# Side-chain requirements of a minibinder against *Microvirga* dodecin

The surface of *Microvirga* dodecin covered by this binder consists of the exposed edge of a β-strand and the helix that lies beside it. The strand offers backbone groups for hydrogen bonding and carries several glutamates, while aromatic and aliphatic side chains fill the space between strand and helix. The 72-residue minibinder lays its second strand along that edge and continues through a loop into its first helix, which rests against the neighbouring surface. All structures and effects on binding described here are predicted by computation, and none is measured.

Target sequence: MSIVKMVELSSQSTSSWEDATRQAVERASQSLRNIRSVWVKEFEAVVENEQVTQFRVVLKVAFQLEEGTSARSTRSMGSEEIQGLE

Starting binder sequence: GPPQRLRITRRRRGEGGERVLTATLADPYTDPEDLERLKRIDRLLRLYVEAEADEEDADAEVPLEAALARLQ

Backbone model:
């Protein structure tokens, strides 16, 4: 069983919720290592004059705190620990 | 697994013309590579936005897979 850390992100796009999600995942991948899963928690549409002006998503990103970034012990064998909260 | 439901609410966020539609997944797990599913959800939610217009009394709980199957 792995222990993972969760961060919550929000992102928006003028084009689509898919685009907002894609950009958020791409950005998270540049900053986080070992991303295990992404949950789209909420979709929001800001509507003005009968048109969507912003497509927003709230995501949770799960990534594994194990080897490579903050290994204190056997990094491959101890990959099931939480590495503190930052 | 169990069918997902999409809970959709509408509310006004400011005074005047701005409205917000919010949709929440009951089981929010999403595979990062499953962007095709997000495209289909995107199309579904746009239909809810376009369908009107009836603000704030449009709380709906939608069987997600059935709703997605009806998309064309």
């Amino acid at each position: 069983m792995s222990i993972v850390k969760m961060v919550e992100l929000s992102s928006q796009s003028t084009s689509s919720w898919e685009d907002a999600t894609r950009q958020a995942v791409e950005r998270a991948s540049q900053s986080l290592r070992n991303i295990r899963s992404v949950w789209v928690k909420e979709f929001e549409a800001v509507v003005e004059n009968e048109q969507v002006t912003q497509f927003r998503v709230v995501l949770k990103v799960a990534f594994q705190l194990e080897e490579g970034t903050s290994a204190r012990s056997t990094r491959s064998m101890g990959s099931e620990e939480i590495q503190g909260l930052e | 697994g169990p069918p997902q439901r999409l809970r959709i609410t509408r509310r006004r966020r400011g005074e005047g013309g701005e409205r917000v539609l919010t949709a929440t997944l009951a089981d929010p797990y999403t595979d990062p590579e499953d962007l095709e599913r997000l495209k289909r959800i995107d199309r579904l939610l746009r239909l809810y936005v376009e369908a009107e217009a009836d603000e704030e009394d449009a709380d709906a709980e939608v069987p997600l897979e059935a709703a997605l199957a009806r998309l064309q």

Each mutant is made from, and compared with, the working design, meaning the highest-ranked sequence up to that point. Its replacements are carried forward only if it is superior.

## 1. L21E + D31W

The double replacement L21E + D31W is predicted to weaken binding. In the starting design, binder Leu21 lies in the second strand and forms a backbone hydrogen bond with target Ala45, whereas Asp31, in the binder's loop, has no stable partner. The mutant cannot be placed reliably on dodecin. Glutamate may support the paired strand less well than leucine, but its effect cannot be separated from that of the bulky tryptophan.

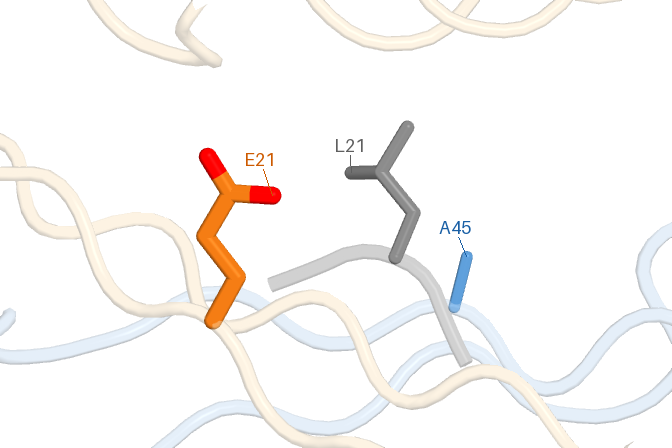
L21E beside target Ala45, with the mutant laid onto the earlier pose; the old side chain is gray, the new one orange and target residues blue. Here and below, any dashes link polar atoms that lie close in one sampled model; some don't hold up in repeat predictions, and the text doesn't count them.

## 2. L25D

L25D is inferior by the score. Leu25, just beyond the binder's second strand, rests against target Phe43, and with aspartate in its place no dependable arrangement of the complex emerges. A short, charged side chain is probably a poor partner for the phenyl ring, since it would shed water without meeting a compensating charge.

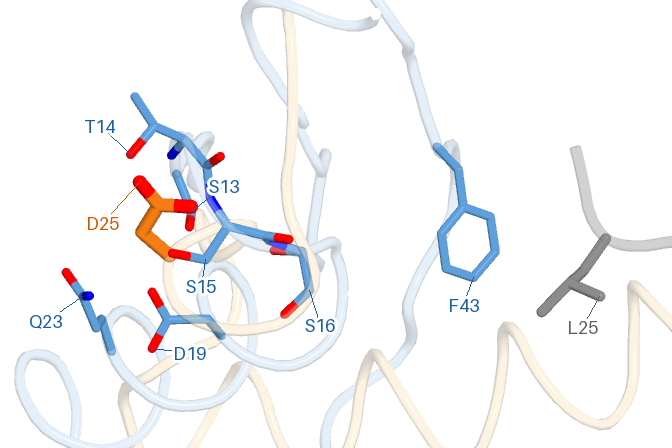
L25D laid onto the earlier pose, with target residues including Ser15, Asp19, Gln23 and Phe43.

## 3. L45A

Binding is predicted to weaken with L45A. From the binder's first helix, Leu45 reaches both Trp17 and Phe43 of the target. The mutant's position on dodecin is uncertain, plausibly because the methyl group of alanine is too small to span these rings and anchor the helix.

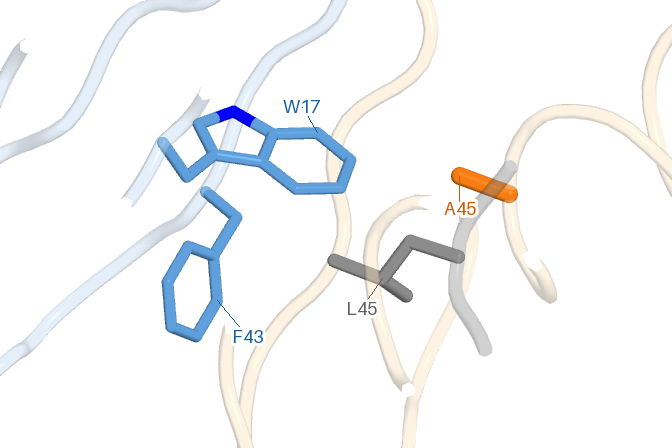
L45A with target Trp17 and Phe43.

## 4. A23S

The A23S mutant scores as inferior to the working design. Binder Ala23 both pairs with the backbone of target Phe43 and packs against that residue, but the serine version has no well-defined docking. Serine can make the same backbone bond in principle, so the likelier difficulty is a hydroxyl group introduced into nonpolar surroundings.

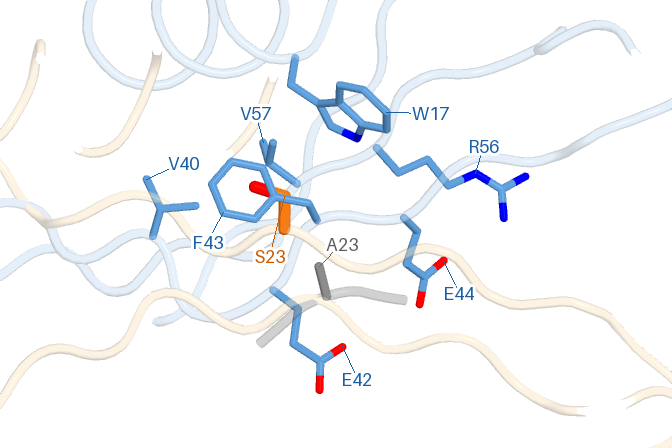
A23S superimposed on the earlier pose, with target residues including Trp17, Glu42, Phe43 and Glu44.

## 5. A23Q

A23Q is also predicted to weaken binding. The contacts of binder Ala23 with target Phe43 again give way to a complex too uncertain to interpret. Glutamine is longer than serine but shares its polarity, and the two results together suggest that a small, nonpolar residue suits this position.

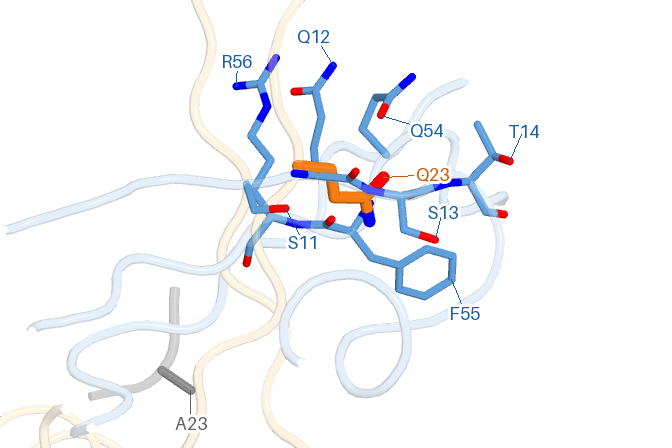
A23Q laid onto the earlier pose, with target residues including Gln54, Phe55 and Arg56.

## 6. T30S + L45K

By the score, T30S + L45K is inferior. Thr30 in the binder's loop makes a backbone hydrogen bond with target Val38, and binder Leu45 covers target Trp17 and Phe43. No trustworthy placement is obtained for the mutant. A charged lysine against the aromatic rings seems the more disruptive replacement, although the loss of threonine's methyl group may contribute.

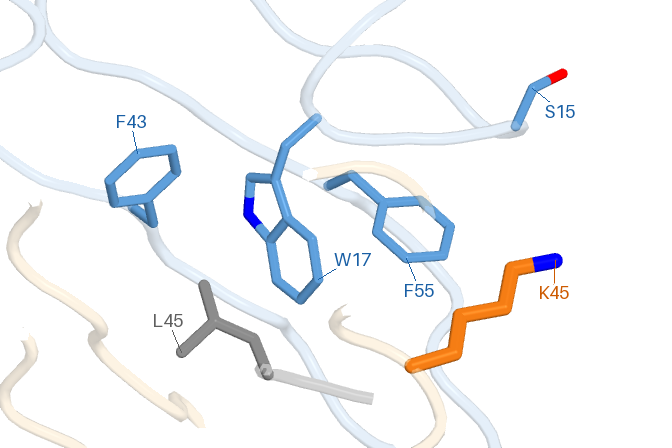
L45K overlaid on the earlier pose, with target Ser15, Trp17, Phe43 and Phe55.

## 7. D31A + R46K

D31A + R46K is predicted to strengthen binding greatly, and both replacements enter the working design. Binder Asp31 has no persistent contact, and the alanine that replaces it only grazes target Trp39. In the binder's helix, Lys46 retains the packing of arginine against target Phe55, though in this model it lacks the hydrogen bond to the backbone of target Ser15.

The contacts around the loop also change. Binder Leu25 and Glu33 gain backbone hydrogen bonds with target Lys41 and Val38, respectively. Binder Pro32 moves from target Ser37 and Val38 to Trp39, and binder Tyr29 leaves target Ser37. Removing a carboxylate may let the loop follow the target strand more closely, but neither replacement is tested alone, so the gain belongs to the pair.

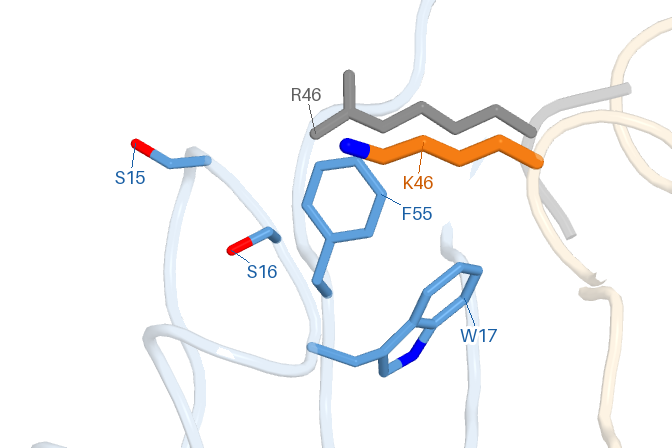
R46K with target Ser15, Ser16, Trp17 and Phe55.

## 8. T22V

T22V gives a mutant that is inferior by the score. Thr22 in the binder's strand lies against target Glu42, whereas valine lies against target Glu44. Elsewhere, binder Tyr29 loses contact with target Met6, and binder Asp42 with target Ser16. Threonine and valine have nearly the same shape, which suggests that the hydroxyl group is useful beside these acidic side chains.

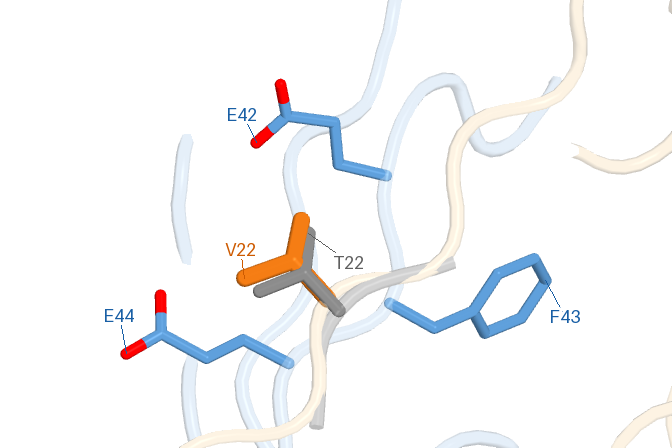
T22V with target Glu42, Phe43 and Glu44.

## 9. D27V

D27V is predicted to strengthen binding and is carried forward. Asp27 in the binder's loop has no lasting contact with dodecin, but valine forms a backbone hydrogen bond with target Val40 and packs against target Phe43. Binder Leu25, Ala26 and Tyr29 pick up packing with target Phe43, Trp39 and Thr21, respectively. In exchange, binder Ala23 no longer packs against target Phe43, and binder Tyr29 leaves target Met6 and Trp39. Being nonpolar and β-branched, valine probably both covers the phenyl ring and favors the extended backbone needed to prolong the strand pairing.

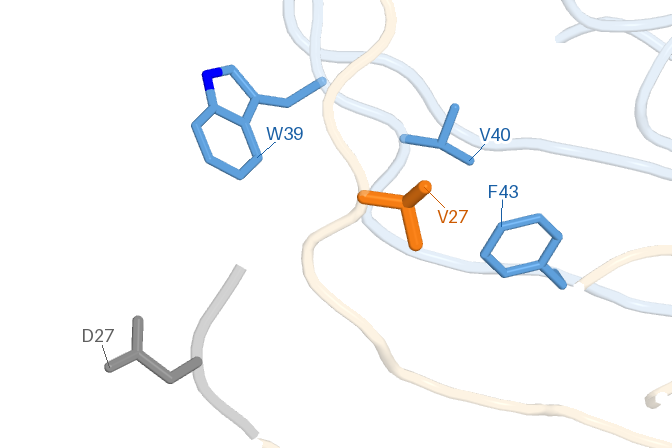
D27V with target Trp39, Val40 and Phe43, the old binder being laid onto the new pose.

## 10. L25R

L25R is far inferior by the score. Arginine preserves the backbone bond between binder position 25 and target Lys41 but loses leucine's packing against target Phe43. New contacts from binder Ala23 to target Phe43 and from binder Thr24 to target Glu42 do not compensate. As with aspartate, a charged residue appears unable to stand in for leucine beside the ring.

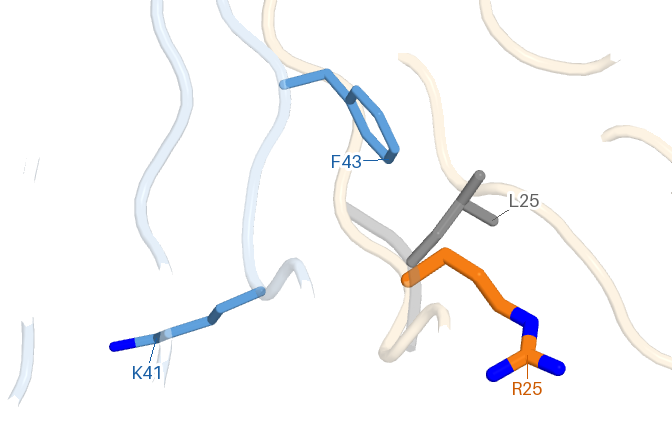
L25R with target Lys41 and Phe43.

## 11. A23H + A26Y

Together, A23H + A26Y are predicted to weaken binding severely. In the working design, binder Ala23 pairs with the backbone of target Phe43, and binder Ala26 touches target Trp39. The mutant sits differently on dodecin, and neither new ring finds a consistent partner. Crowding is a reasonable inference, in keeping with the other replacements of binder Ala23, but either ring could be responsible.

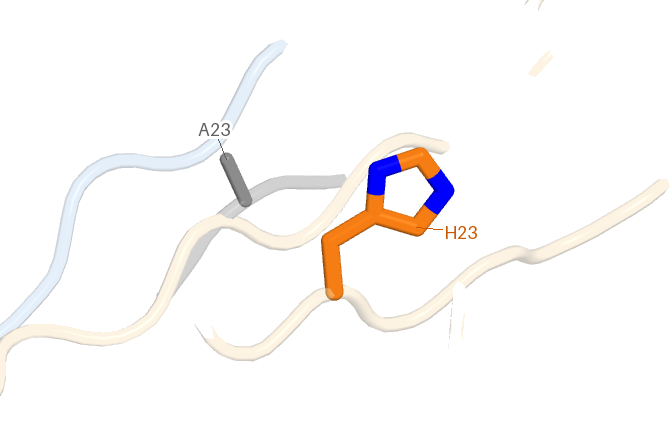
A23H with the old binder laid onto the new pose, where no target residue is near enough to be drawn.

## 12. P28D

The P28D mutant is markedly inferior by the score. Proline and aspartate at this binder loop position both lie against target Trp39, so the contacts do not explain the difference. Proline restricts backbone rotation and may hold the loop in a useful shape, while aspartate adds negative charge to a binder facing an acidic surface.

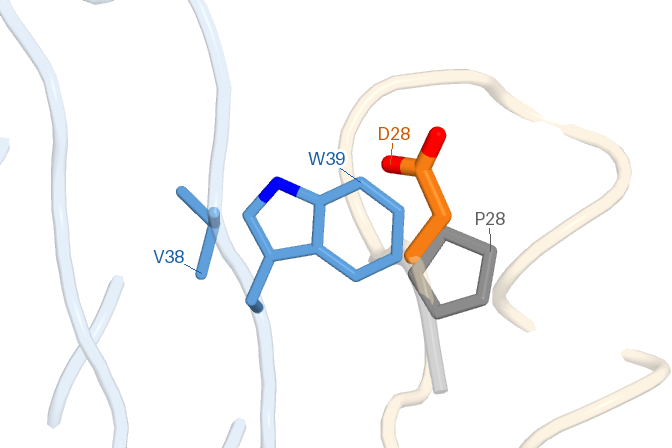
P28D with target Val38 and Trp39.

## 13. T24Y

With T24Y, binding is predicted to weaken sharply. Thr24, at the end of the binder's second strand, only brushes target Lys41, yet the tyrosine mutant has no reliable docked position. So marginal a contact cannot account for the result, although the large ring may be difficult to accommodate beside the paired strands.

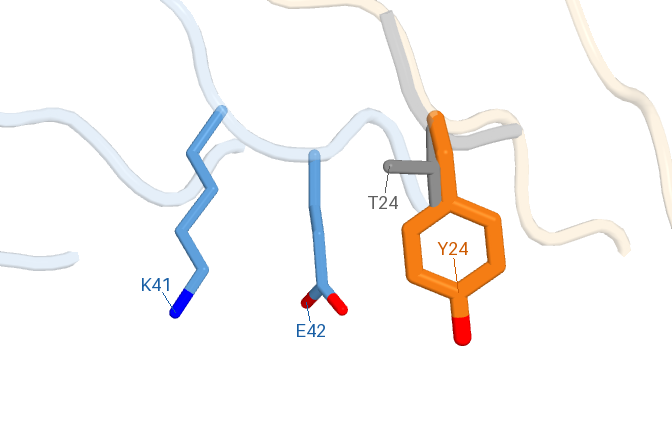
T24Y with target Lys41 and Glu42.

## 14. L25Y

L25Y scores as far inferior to the working design. Tyrosine keeps the backbone hydrogen bond to target Lys41 but fails to reproduce leucine's contact with target Phe43, against which binder Ala23 now packs. Since tyrosine is uncharged and largely hydrophobic, the requirement at binder position 25 seems to include shape as well as low polarity.

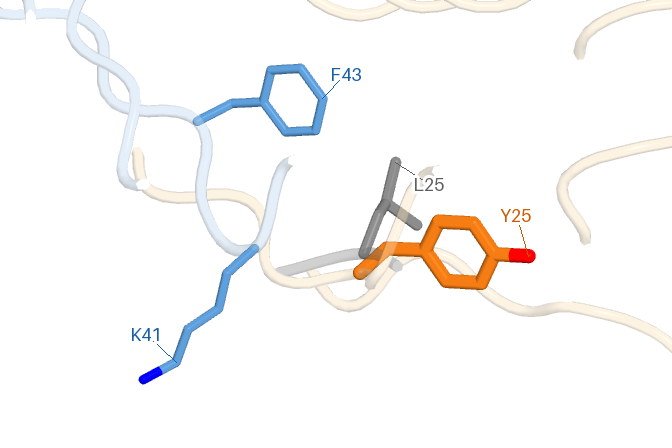
L25Y with target Lys41 and Phe43.

## 15. V27Y + L38Y

The combination V27Y + L38Y is predicted to weaken binding greatly. Binder Tyr27 retains the backbone bond with target Val40 but loses valine's packing against target Phe43. In the binder's helix, Leu38 touches target Glu18, Thr21 and Phe43. Tyrosine keeps these partners, adds packing with target Trp17 and Val40, and hydrogen-bonds to target Thr21 and the Trp17 backbone. Binder Lys46 also reaches target Trp17, while binder Thr30 loses its bond to the backbone of target Val38.

Additional contacts therefore need not improve a design. The two large rings may compete for space around target Phe43 and disturb the loop, though their separate effects are unknown.

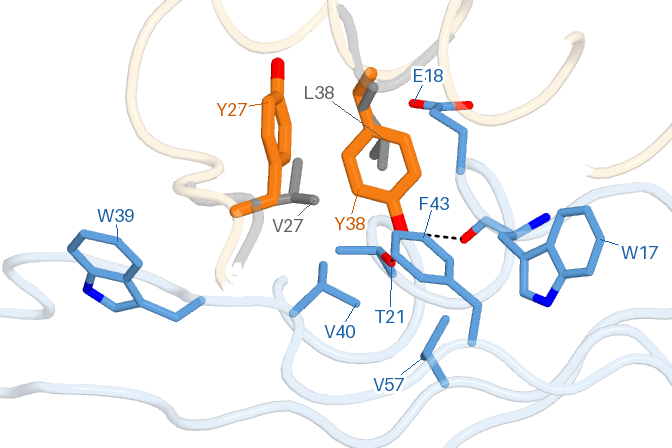
V27Y + L38Y with target residues including Trp17, Glu18, Thr21, Val40 and Phe43.

## 16. G17F

G17F is inferior by a wide margin in the score. Gly17, in the loop before the binder's second strand, makes only glancing contact with target Val47, and phenylalanine finds no regular partner. Binder Arg19 loses its packing against target Val47. The mutant does gain a salt bridge from binder Arg11 to target Glu44, along with packing of binder Ala23 and Lys46 against target Phe43 and Trp17, respectively. These exchanges do not readily explain so large a decline; glycine may permit a turn that phenylalanine strains.

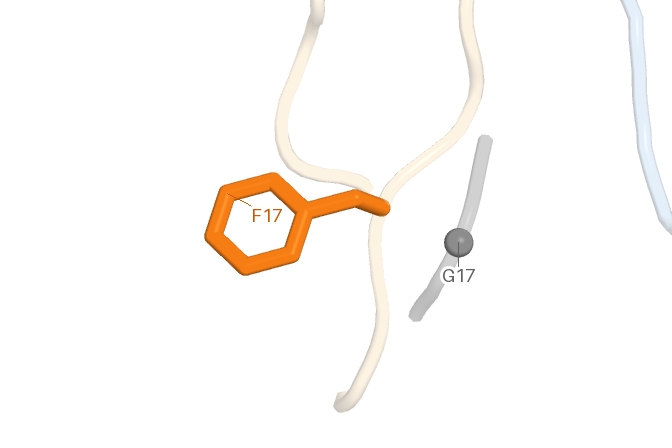
G17F, with no target residue close enough to be drawn.

## 17. L45V

L45V is predicted to weaken binding substantially. Valine still touches target Trp17 but no longer reaches target Phe43. Binder Asp42 and Lys46 lose their hydrogen bonds to the backbone of target Glu18 and Ser15, respectively, the latter bond being present again in the working design. Binder Thr22 also leaves target Glu42, while binder Val49 gains contact with target Val47. Taken with L45A, this suggests that leucine's length is needed to bridge the aromatic pair. Valine's lower helix propensity may add to the cost.

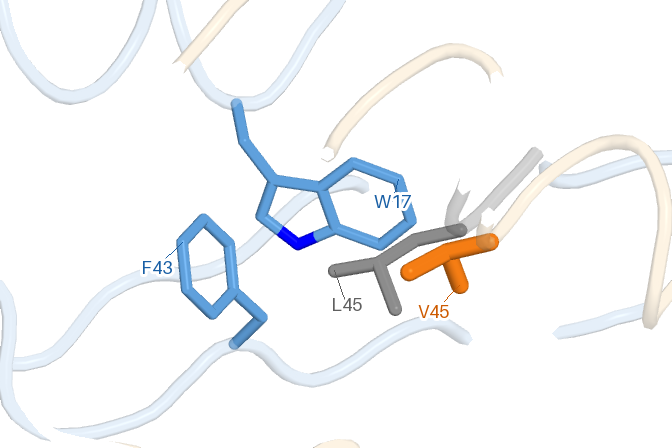
L45V with target Trp17 and Phe43.

## 18. R13I + L25A

The R13I + L25A mutant is inferior by the score. Isoleucine removes the salt bridge between Arg13, in a binder loop, and target Glu44, and establishes no stable contact of its own. Binder Ala25 maintains the backbone bond to target Lys41 but falls short of target Phe43, and binder Glu18 loses its packing against target Val46. Both the missing charge pair and the reduced nonpolar cover could matter, and this mutant does not distinguish them.

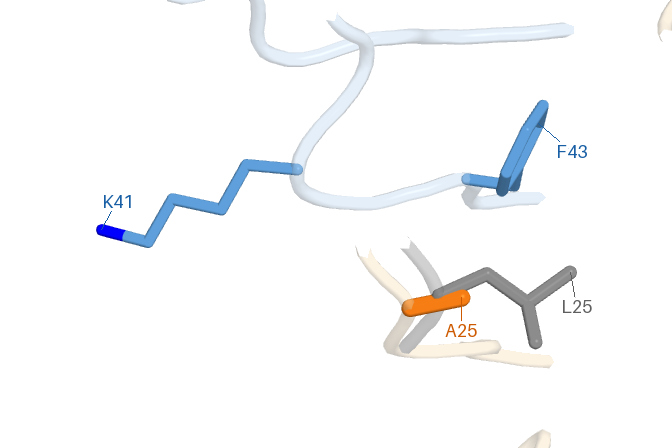
L25A with target Lys41 and Phe43.

## The resulting design and its interface

The best design overall is mutant 9, which carries D27V + D31A + R46K and is far superior to the starting design by the score. Its interface is predicted with confidence.

Final binder sequence: GPPQRLRITRRRRGEGGERVLTATLAVPYTAPEDLERLKRIDRLLKLYVEAEADEEDADAEVPLEAALARLQ

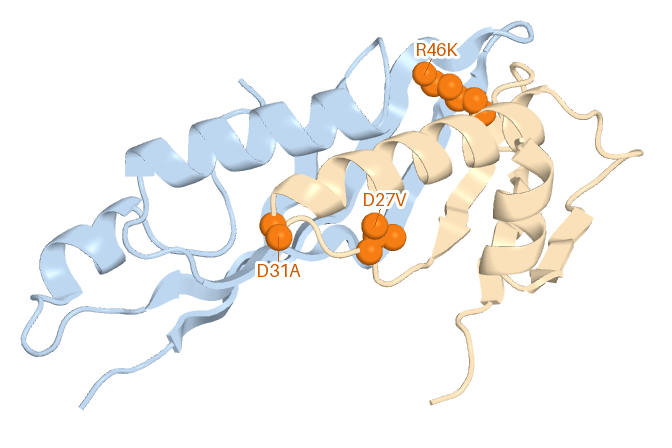
The whole final complex, with the target pale blue, the binder pale orange and the side chains that differ from the start shown as orange spheres.

The predictions favor a binder that pairs with a long stretch of dodecin's strand edge. Binder Arg19, Leu21, Ala23, Leu25, Val27 and Tyr29 make backbone hydrogen bonds with target Val47, Ala45, Phe43, Lys41, Val40 and Val38, respectively. Side-chain packing centers on target Phe43, which is covered by binder Leu25, Val27, Leu38, Ile41 and Leu45, the last also reaching target Trp17. The best-supported choices in the binder are alanine at 23, leucine at 25 and 45, and valine at 27.

Polar contacts border this core. Binder Asp42 and Lys46 bond to the backbone at the start of the target helix, and binder Arg13 pairs with target Glu44. The binder's Lys46 and Ala31 are favored as a combination. The predictions also favor keeping its Thr22 and Thr24 in the strand, and its Gly17 and Pro28, which probably shape the loops.

The models disfavor polar or bulky residues at binder position 23, charged or aromatic residues at 25, and shorter side chains at 45. Every mutant that introduces an aromatic ring is inferior, although several carry a second replacement. On this surface, the predictions prefer closely fitting aliphatic side chains over the target's own rings, supported by continuous backbone pairing.